Target, an L,D-TPase catalytic domain-containing protein: MPQRRIVIHPSRRLLELYEGNQRIRHYPIAVGKSLTPTPPGSYSIATKTMYPGGVFGSRWMGLSIPHYGIHGTNNPSSIGQAVSKGCIRMHNHHVEELFLLVEIGISVTIL

Starting nanobody, numbered sequentially along the chain: EVQLVESGGGLVQAGGSLRLSCVASGITDRLLLMAWYRQPPGNERDWVATISFDDTYYADSVKGRFTVSRDNAKNTLYLQMNSLEPEDTATYYCWDPWRNIWGQGTLVTVSS

Predicted complex (target, then binder):
Amino acid sequence: MPQRRIVIHPSRRLLELYEGNQRIRHYPIAVGKSLTPTPPGSYSIATKTMYPGGVFGSRWMGLSIPHYGIHGTNNPSSIGQAVSKGCIRMHNHHVEELFLLVEIGISVTIL
Amino acid sequence: EVQLVESGGGLVQAGGSLRLSCVASGITDRLLLMAWYRQPPGNERDWVATISFDDTYYADSVKGRFTVSRDNAKNTLYLQMNSLEPEDTATYYCWDPWRNIWGQGTLVTVSS
């Protein structure tokens, strides 16, 4: 089974999910502000939590860099904006789908 | 081993104030992303407040009355609760999202 991997393009406000060489999903995201960017690098999904609520929305997926994660939102108007201190925000229905498609340990590249 | 311990709960009259603390032990990094939740008696756990680096976020029901803050020298997260109402009665928990660990909770009871 080809390995799945996430590629995040902060400048494009875009998260892509690949399986092998095929992009199988793509989603709009909110990213970090220009002075507090989402740190570029190679990471992995380290933790997963369902239904955290509040600012985190319906799902939380922690990255292998401390205090950063991919999560839902209680402010959907922020999606597509550079507004966070580096966390990746998604519409709740998008992160719910992604949560089902990825496991702890999969690669997350932030460009 | 990382542990979170809440304290500062108690019985208070409506209109009163309390400051809750969440002390983190076993942590060598800063407490950059932390949150407060509460569980009213017989109900589900609700989000209260989040501190993310130097940004703060609040549930609508507590905005303007509660303030979340952090003292990294003491590895402590705070929740200042002012103008308390009976509806604020709950067990309050802190959460470290990145580590996915919760404290054991501290009970706040607000009498009318």

All structures and binding outcomes here are computed predictions, with no affinity measurements behind them.

## Position 54

What does D54M do in the binder's CDR2? Predicted affinity is lower, so the starting design remains the reference, the best so far. Asp54 only grazes the target's Lys85, and with Met the complex cannot be modelled reliably. A longer, greasy side chain may suit this charged neighborhood poorly.

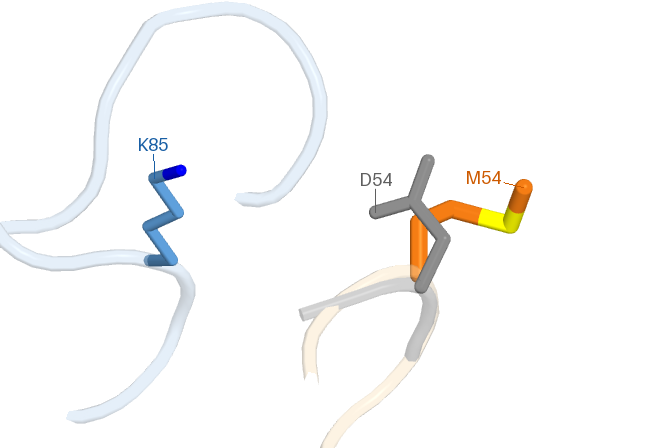
D54M beside the target's Lys85, with the old side chain gray, the new one orange and target residues blue. These views use one predicted model apiece and draw its polar contacts as dashes; a bond that most other predictions lack is treated as absent in the text.

## Position 32

Does L32M in CDR1 matter? Predicted binding is essentially unchanged, and Leu stays. Both hydrophobic side chains rest against the target's His67, apparently doing the same job.

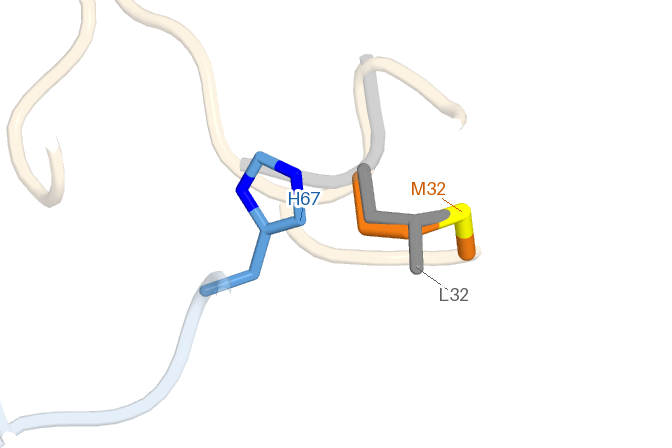
L32M with the target's His67.

## Position 52

How does S52D fare in CDR2? The design is predicted to bind more tightly and becomes the reference. Ser52 hardly reaches the target's Lys85, whereas Asp lies against it. Opposite charges plausibly help, although no salt bridge appears.

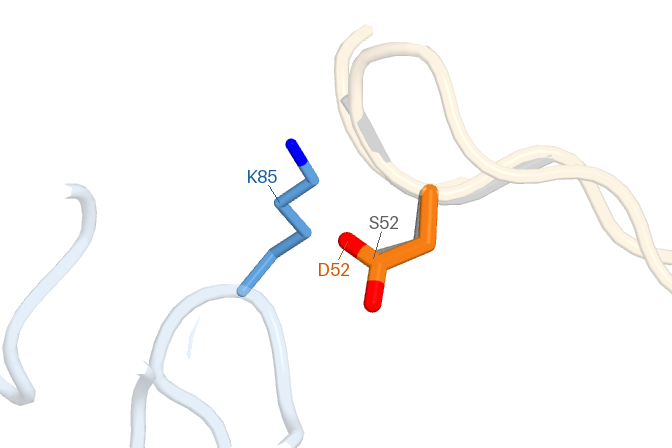
S52D with the target's Lys85.

## Position 57

What follows from Y57I in CDR2? The predicted effect is negative, so Tyr stays. Ile still meets the target's Val55, but the binder's framework Trp47 loses contact with target Gly53. The broad aromatic ring may support this patch better than a branched chain.

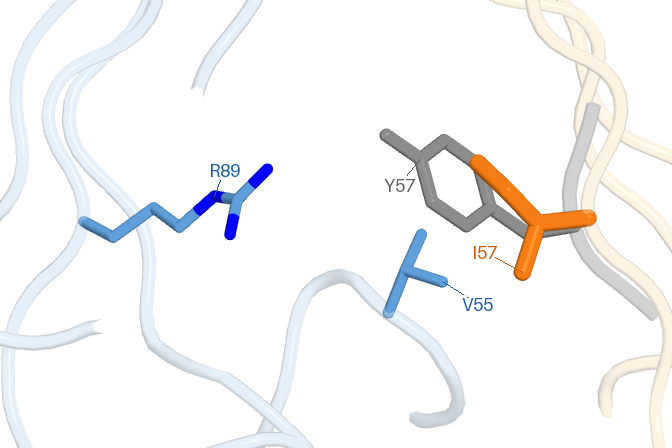
Y57I with the target's Val55 and Arg89.

## Positions 33, 50 and 57

What if L33T in CDR1 joins T50I and Y57D in CDR2? Predicted affinity is far lower, and all are dropped. In the reference, Leu33 contacts the target's Phe56 and Trp60, Thr50 its Val55 and Phe56, and Tyr57 its Val55. The variant has no dependable pose. Polar replacements at 33 and 57 may undermine this hydrophobic patch, but no single swap can be blamed.

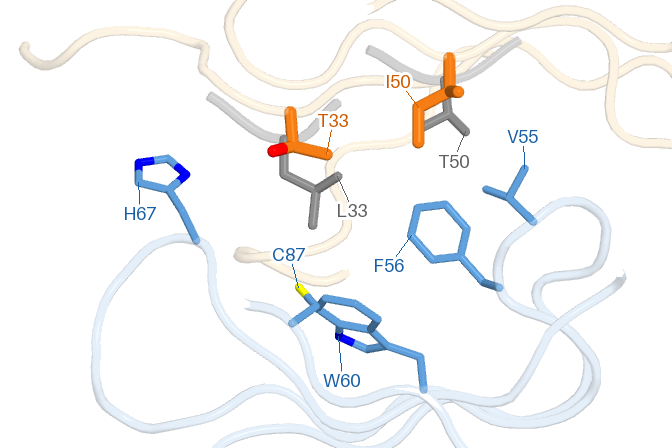
L33T and T50I with the target's Val55, Phe56, Trp60 and His67.

## Glycine at 33

How does L33G do alone? Predicted binding is sharply reduced, with no trustworthy placement of the binder, and Leu stays. Glycine has no side chain to lay against the target's Phe56 and Trp60, so it probably leaves a hollow.

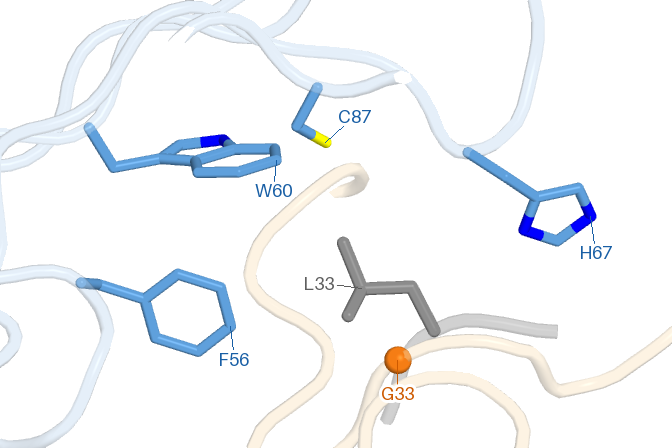
L33G with the target's Phe56, Trp60 and His67.

## Glutamate at 33

And L33E? This variant is predicted to bind much more weakly and is discarded. Its pose is also uncertain. Glu supplies bulk but would put a charge against the target's Phe56 and Trp60, suggesting that this position needs hydrophobic character as well as size.

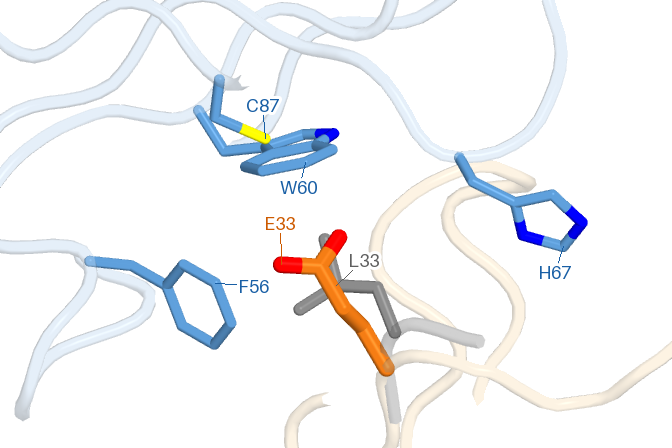
L33E with the target's Phe56, Trp60 and His67.

## Position 99

What does the charge reversal R99D do in CDR3? Predicted affinity is lower, so Arg remains. Arg99 brushes the target's Thr47 and His67, while Asp brushes only Thr47. The binder's Asp29 also loses its hydrogen bond to His67, so the cost may be indirect.

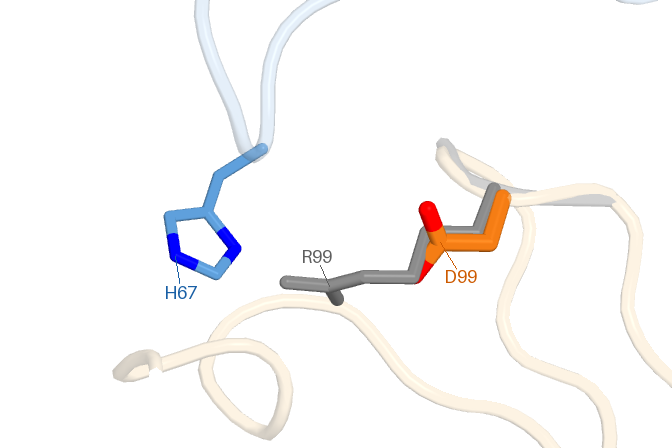
R99D with the target's His67.

## Position 53

How does F53K play out in CDR2? Predicted binding is improved, making this the new reference. Like Phe, Lys lies along the target's Lys85, but it adds a hydrogen bond to the backbone of target His67. That bond may outweigh the loss of the salt bridge between binder Asp55 and target Lys33.

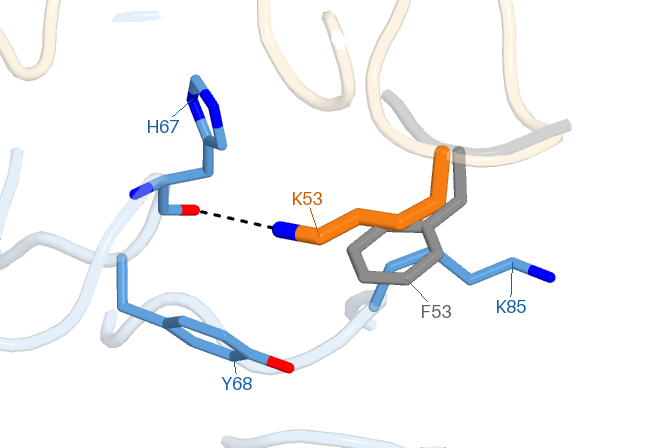
F53K with the target's His67, Tyr68 and Lys85.

## Positions 30, 32 and 50

What comes of R30N and L32E in CDR1 with T50H in CDR2? The combined predicted effect is negative, and none is kept. The swapped residues retain their target partners: His67 for positions 30 and 32, Val55 and Phe56 for position 50.

Elsewhere, binder Tyr37, Lys53 and Asn100 gain hydrogen bonds to the target's backbone. However, Lys53 loses its bond to target His67, and binder Tyr57 and Pro97 leave target Val55 and Phe56, respectively. The new bonds apparently do not repay those losses, and the responsible swap is unclear.

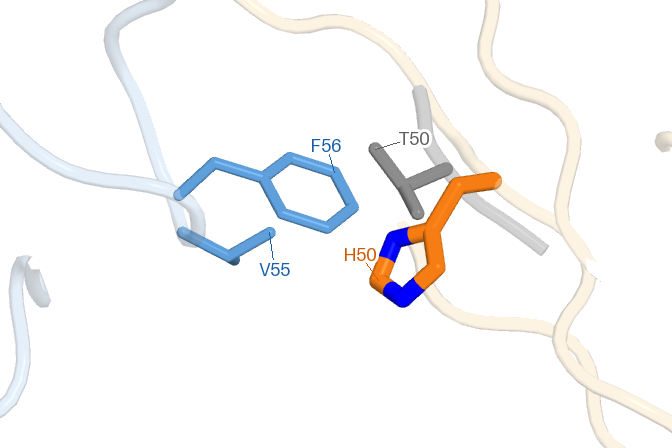
T50H with the target's Val55 and Phe56.

## Positions 30, 34 and 98

What about R30S and M34V in CDR1 with W98A in CDR3? Predicted affinity is higher, and all three enter the reference. Position 30 keeps its backbone hydrogen bond to the target's His67, and neither residue at 34 steadily touches the target.

Trp98 lies against target Ile65, Pro66 and His67 and hydrogen-bonds with Thr47, Leu63 and Ile65. Ala keeps only the Pro66 contact, while the backbone of binder Pro97 now bonds to Thr47. CDR3 may settle more easily without the large ring, but this step cannot assign credit to any one swap.

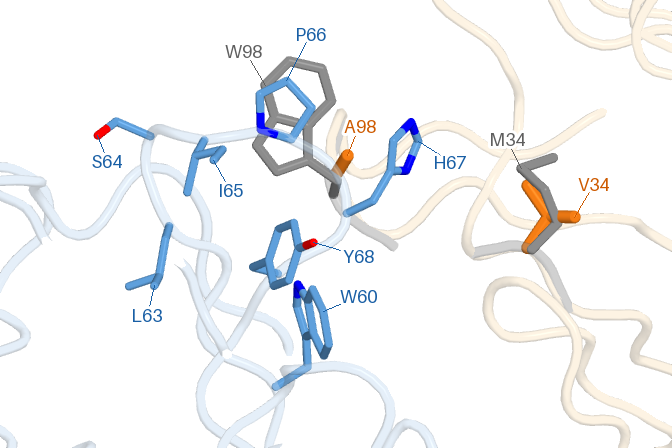
W98A and M34V, with the target's Trp60 and its stretch from Leu63 to Tyr68.

## Glycine at 54

Does D54G make a difference? The design is predicted to bind more tightly and takes over as the reference. Asp54 by now forms a salt bridge with the target's Lys85, which Gly gives up. In exchange, binder Lys53 settles against target His67 and gains a backbone hydrogen bond to Lys85. Glycine's flexibility may let the loop seat its neighbor better.

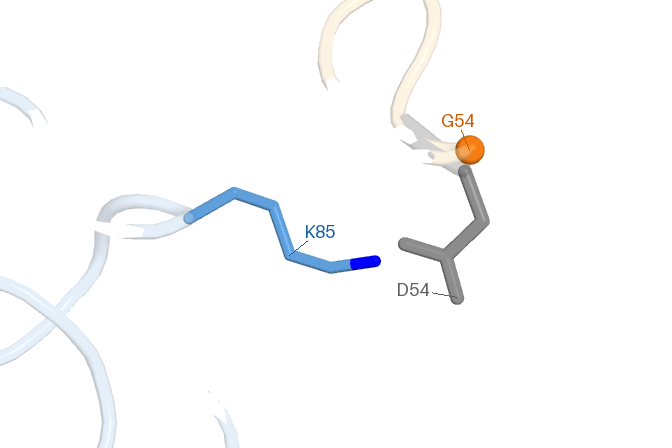
D54G with the target's Lys85.

## Glutamine at 54

What happens with G54Q? Predicted binding is reduced, so Gly stays. Gln only skims the target's Lys85, as Gly does, and binder Lys53 loses the contacts it has just gained. Together with Met and Asp, this suggests that a side chain here hinders the loop more than it helps.

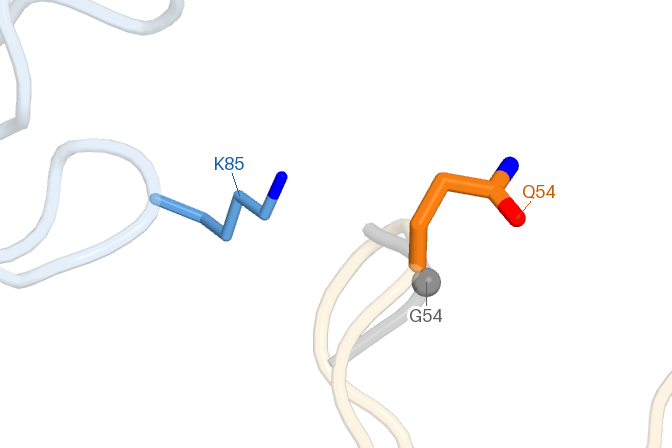
G54Q with the target's Lys85.

## Position 35

How does A35F fare in CDR1? The predicted effect is strongly negative, and Ala is retained. Ala35 already sits against the target's Phe56, so a phenyl ring probably has no room. No credible pose emerges to confirm that.

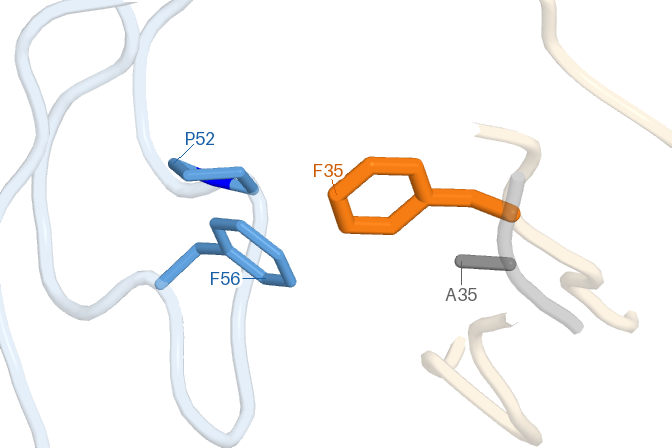
A35F with the target's Pro52 and Phe56.

## Positions 55, 97 and 100

What does D55K in CDR2 do alongside P97N and N100K in CDR3? Predicted affinity is much lower, and the reference stands. There, Asp55 forms salt bridges with the target's Lys33 and Lys85, Pro97 rests on and backbone-bonds to its Trp60, and Asn100 contacts its Thr47. The variant cannot be placed with confidence. Lys55 could repel the target's lysines and losing proline could loosen CDR3, but these effects cannot be separated.

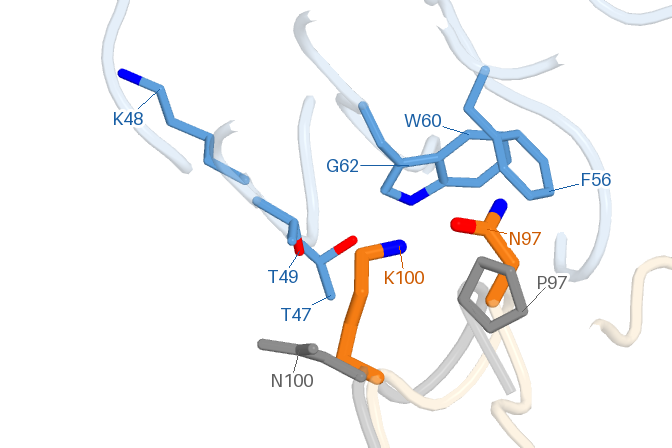
P97N and N100K laid onto the reference pose, with the target's Thr47, Lys48, Thr49 and Trp60.

## Serine at 98

What does A98S change? Predicted binding stays about level, and Ala is kept. In the current reference, Ala98 touches the target's Pro66 and His67. Ser holds on to Pro66 and trades the His67 packing for a hydrogen bond to that residue's backbone, apparently an even exchange.

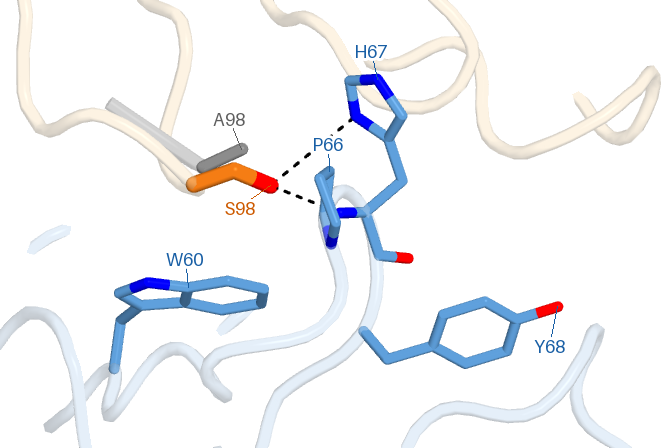
A98S with the target's Trp60, Pro66, His67 and Tyr68.

## Valine at 98

And A98V? The variant is predicted to bind far more weakly, so Ala stays. Val leaves the target's Pro66, contacts its Trp60 and His67, and forms a backbone hydrogen bond to its Thr47. These contacts do not explain so large a drop. Since Trp is accommodated earlier, branching near the backbone is a likelier cause than size alone.

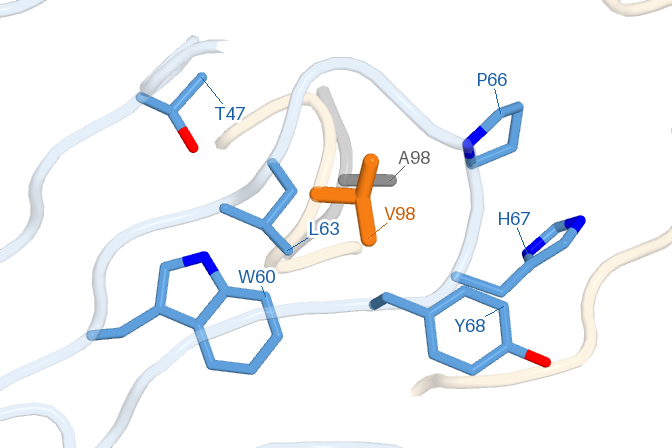
A98V with the target's Thr47, Trp60, Pro66 and His67.

## The resulting design

The best design overall carries R30S, M34V, S52D, F53K, D54G and W98A. Its predicted affinity is far higher than the starting nanobody's, and its interface is modelled with confidence.

Final sequence: EVQLVESGGGLVQAGGSLRLSCVASGITDSLLLVAWYRQPPGNERDWVATIDKGDTYYADSVKGRFTVSRDNAKNTLYLQMNSLEPEDTATYYCWDPARNIWGQGTLVTVSS

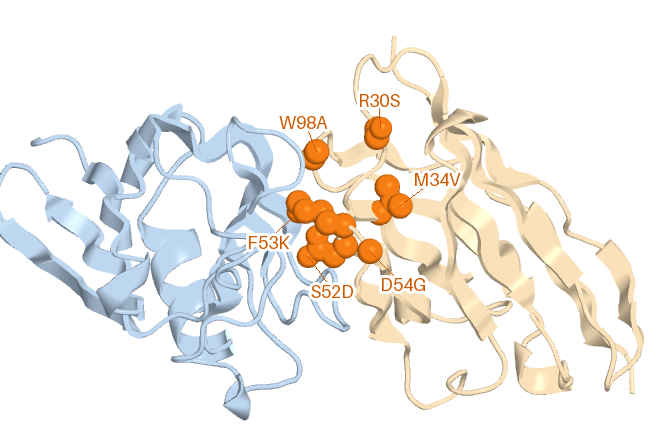
The whole final complex, with the target pale blue, the binder pale orange and side chains that differ from the start as orange spheres.

## What this target wants

The predictions favor hydrophobic cover over the target's Pro52, Val55, Phe56 and Trp60. The binder supplies it with Leu33, a small Ala35, Thr50, Pro97 and the aromatic Tyr37, Trp47, Tyr57 and Trp95, though Tyr37, Trp47 and Trp95 are never varied.

Around the target's His67, the favored design has hydrogen bonds from binder Asp29, the backbone at 30 and Lys53, with Leu or Met at 32 and Ala or Ser at 98. Near the target's Lys85 and Lys33, it has acidic residues at binder positions 52 and 55, with Gly at 54.

The predictions argue against glycine or a negative charge at binder position 33, bulk at 35, long side chains at 54, Ile at 57, Val at 98 and Asp at 99. They appear to reward well-seated loops more than any individual added bond.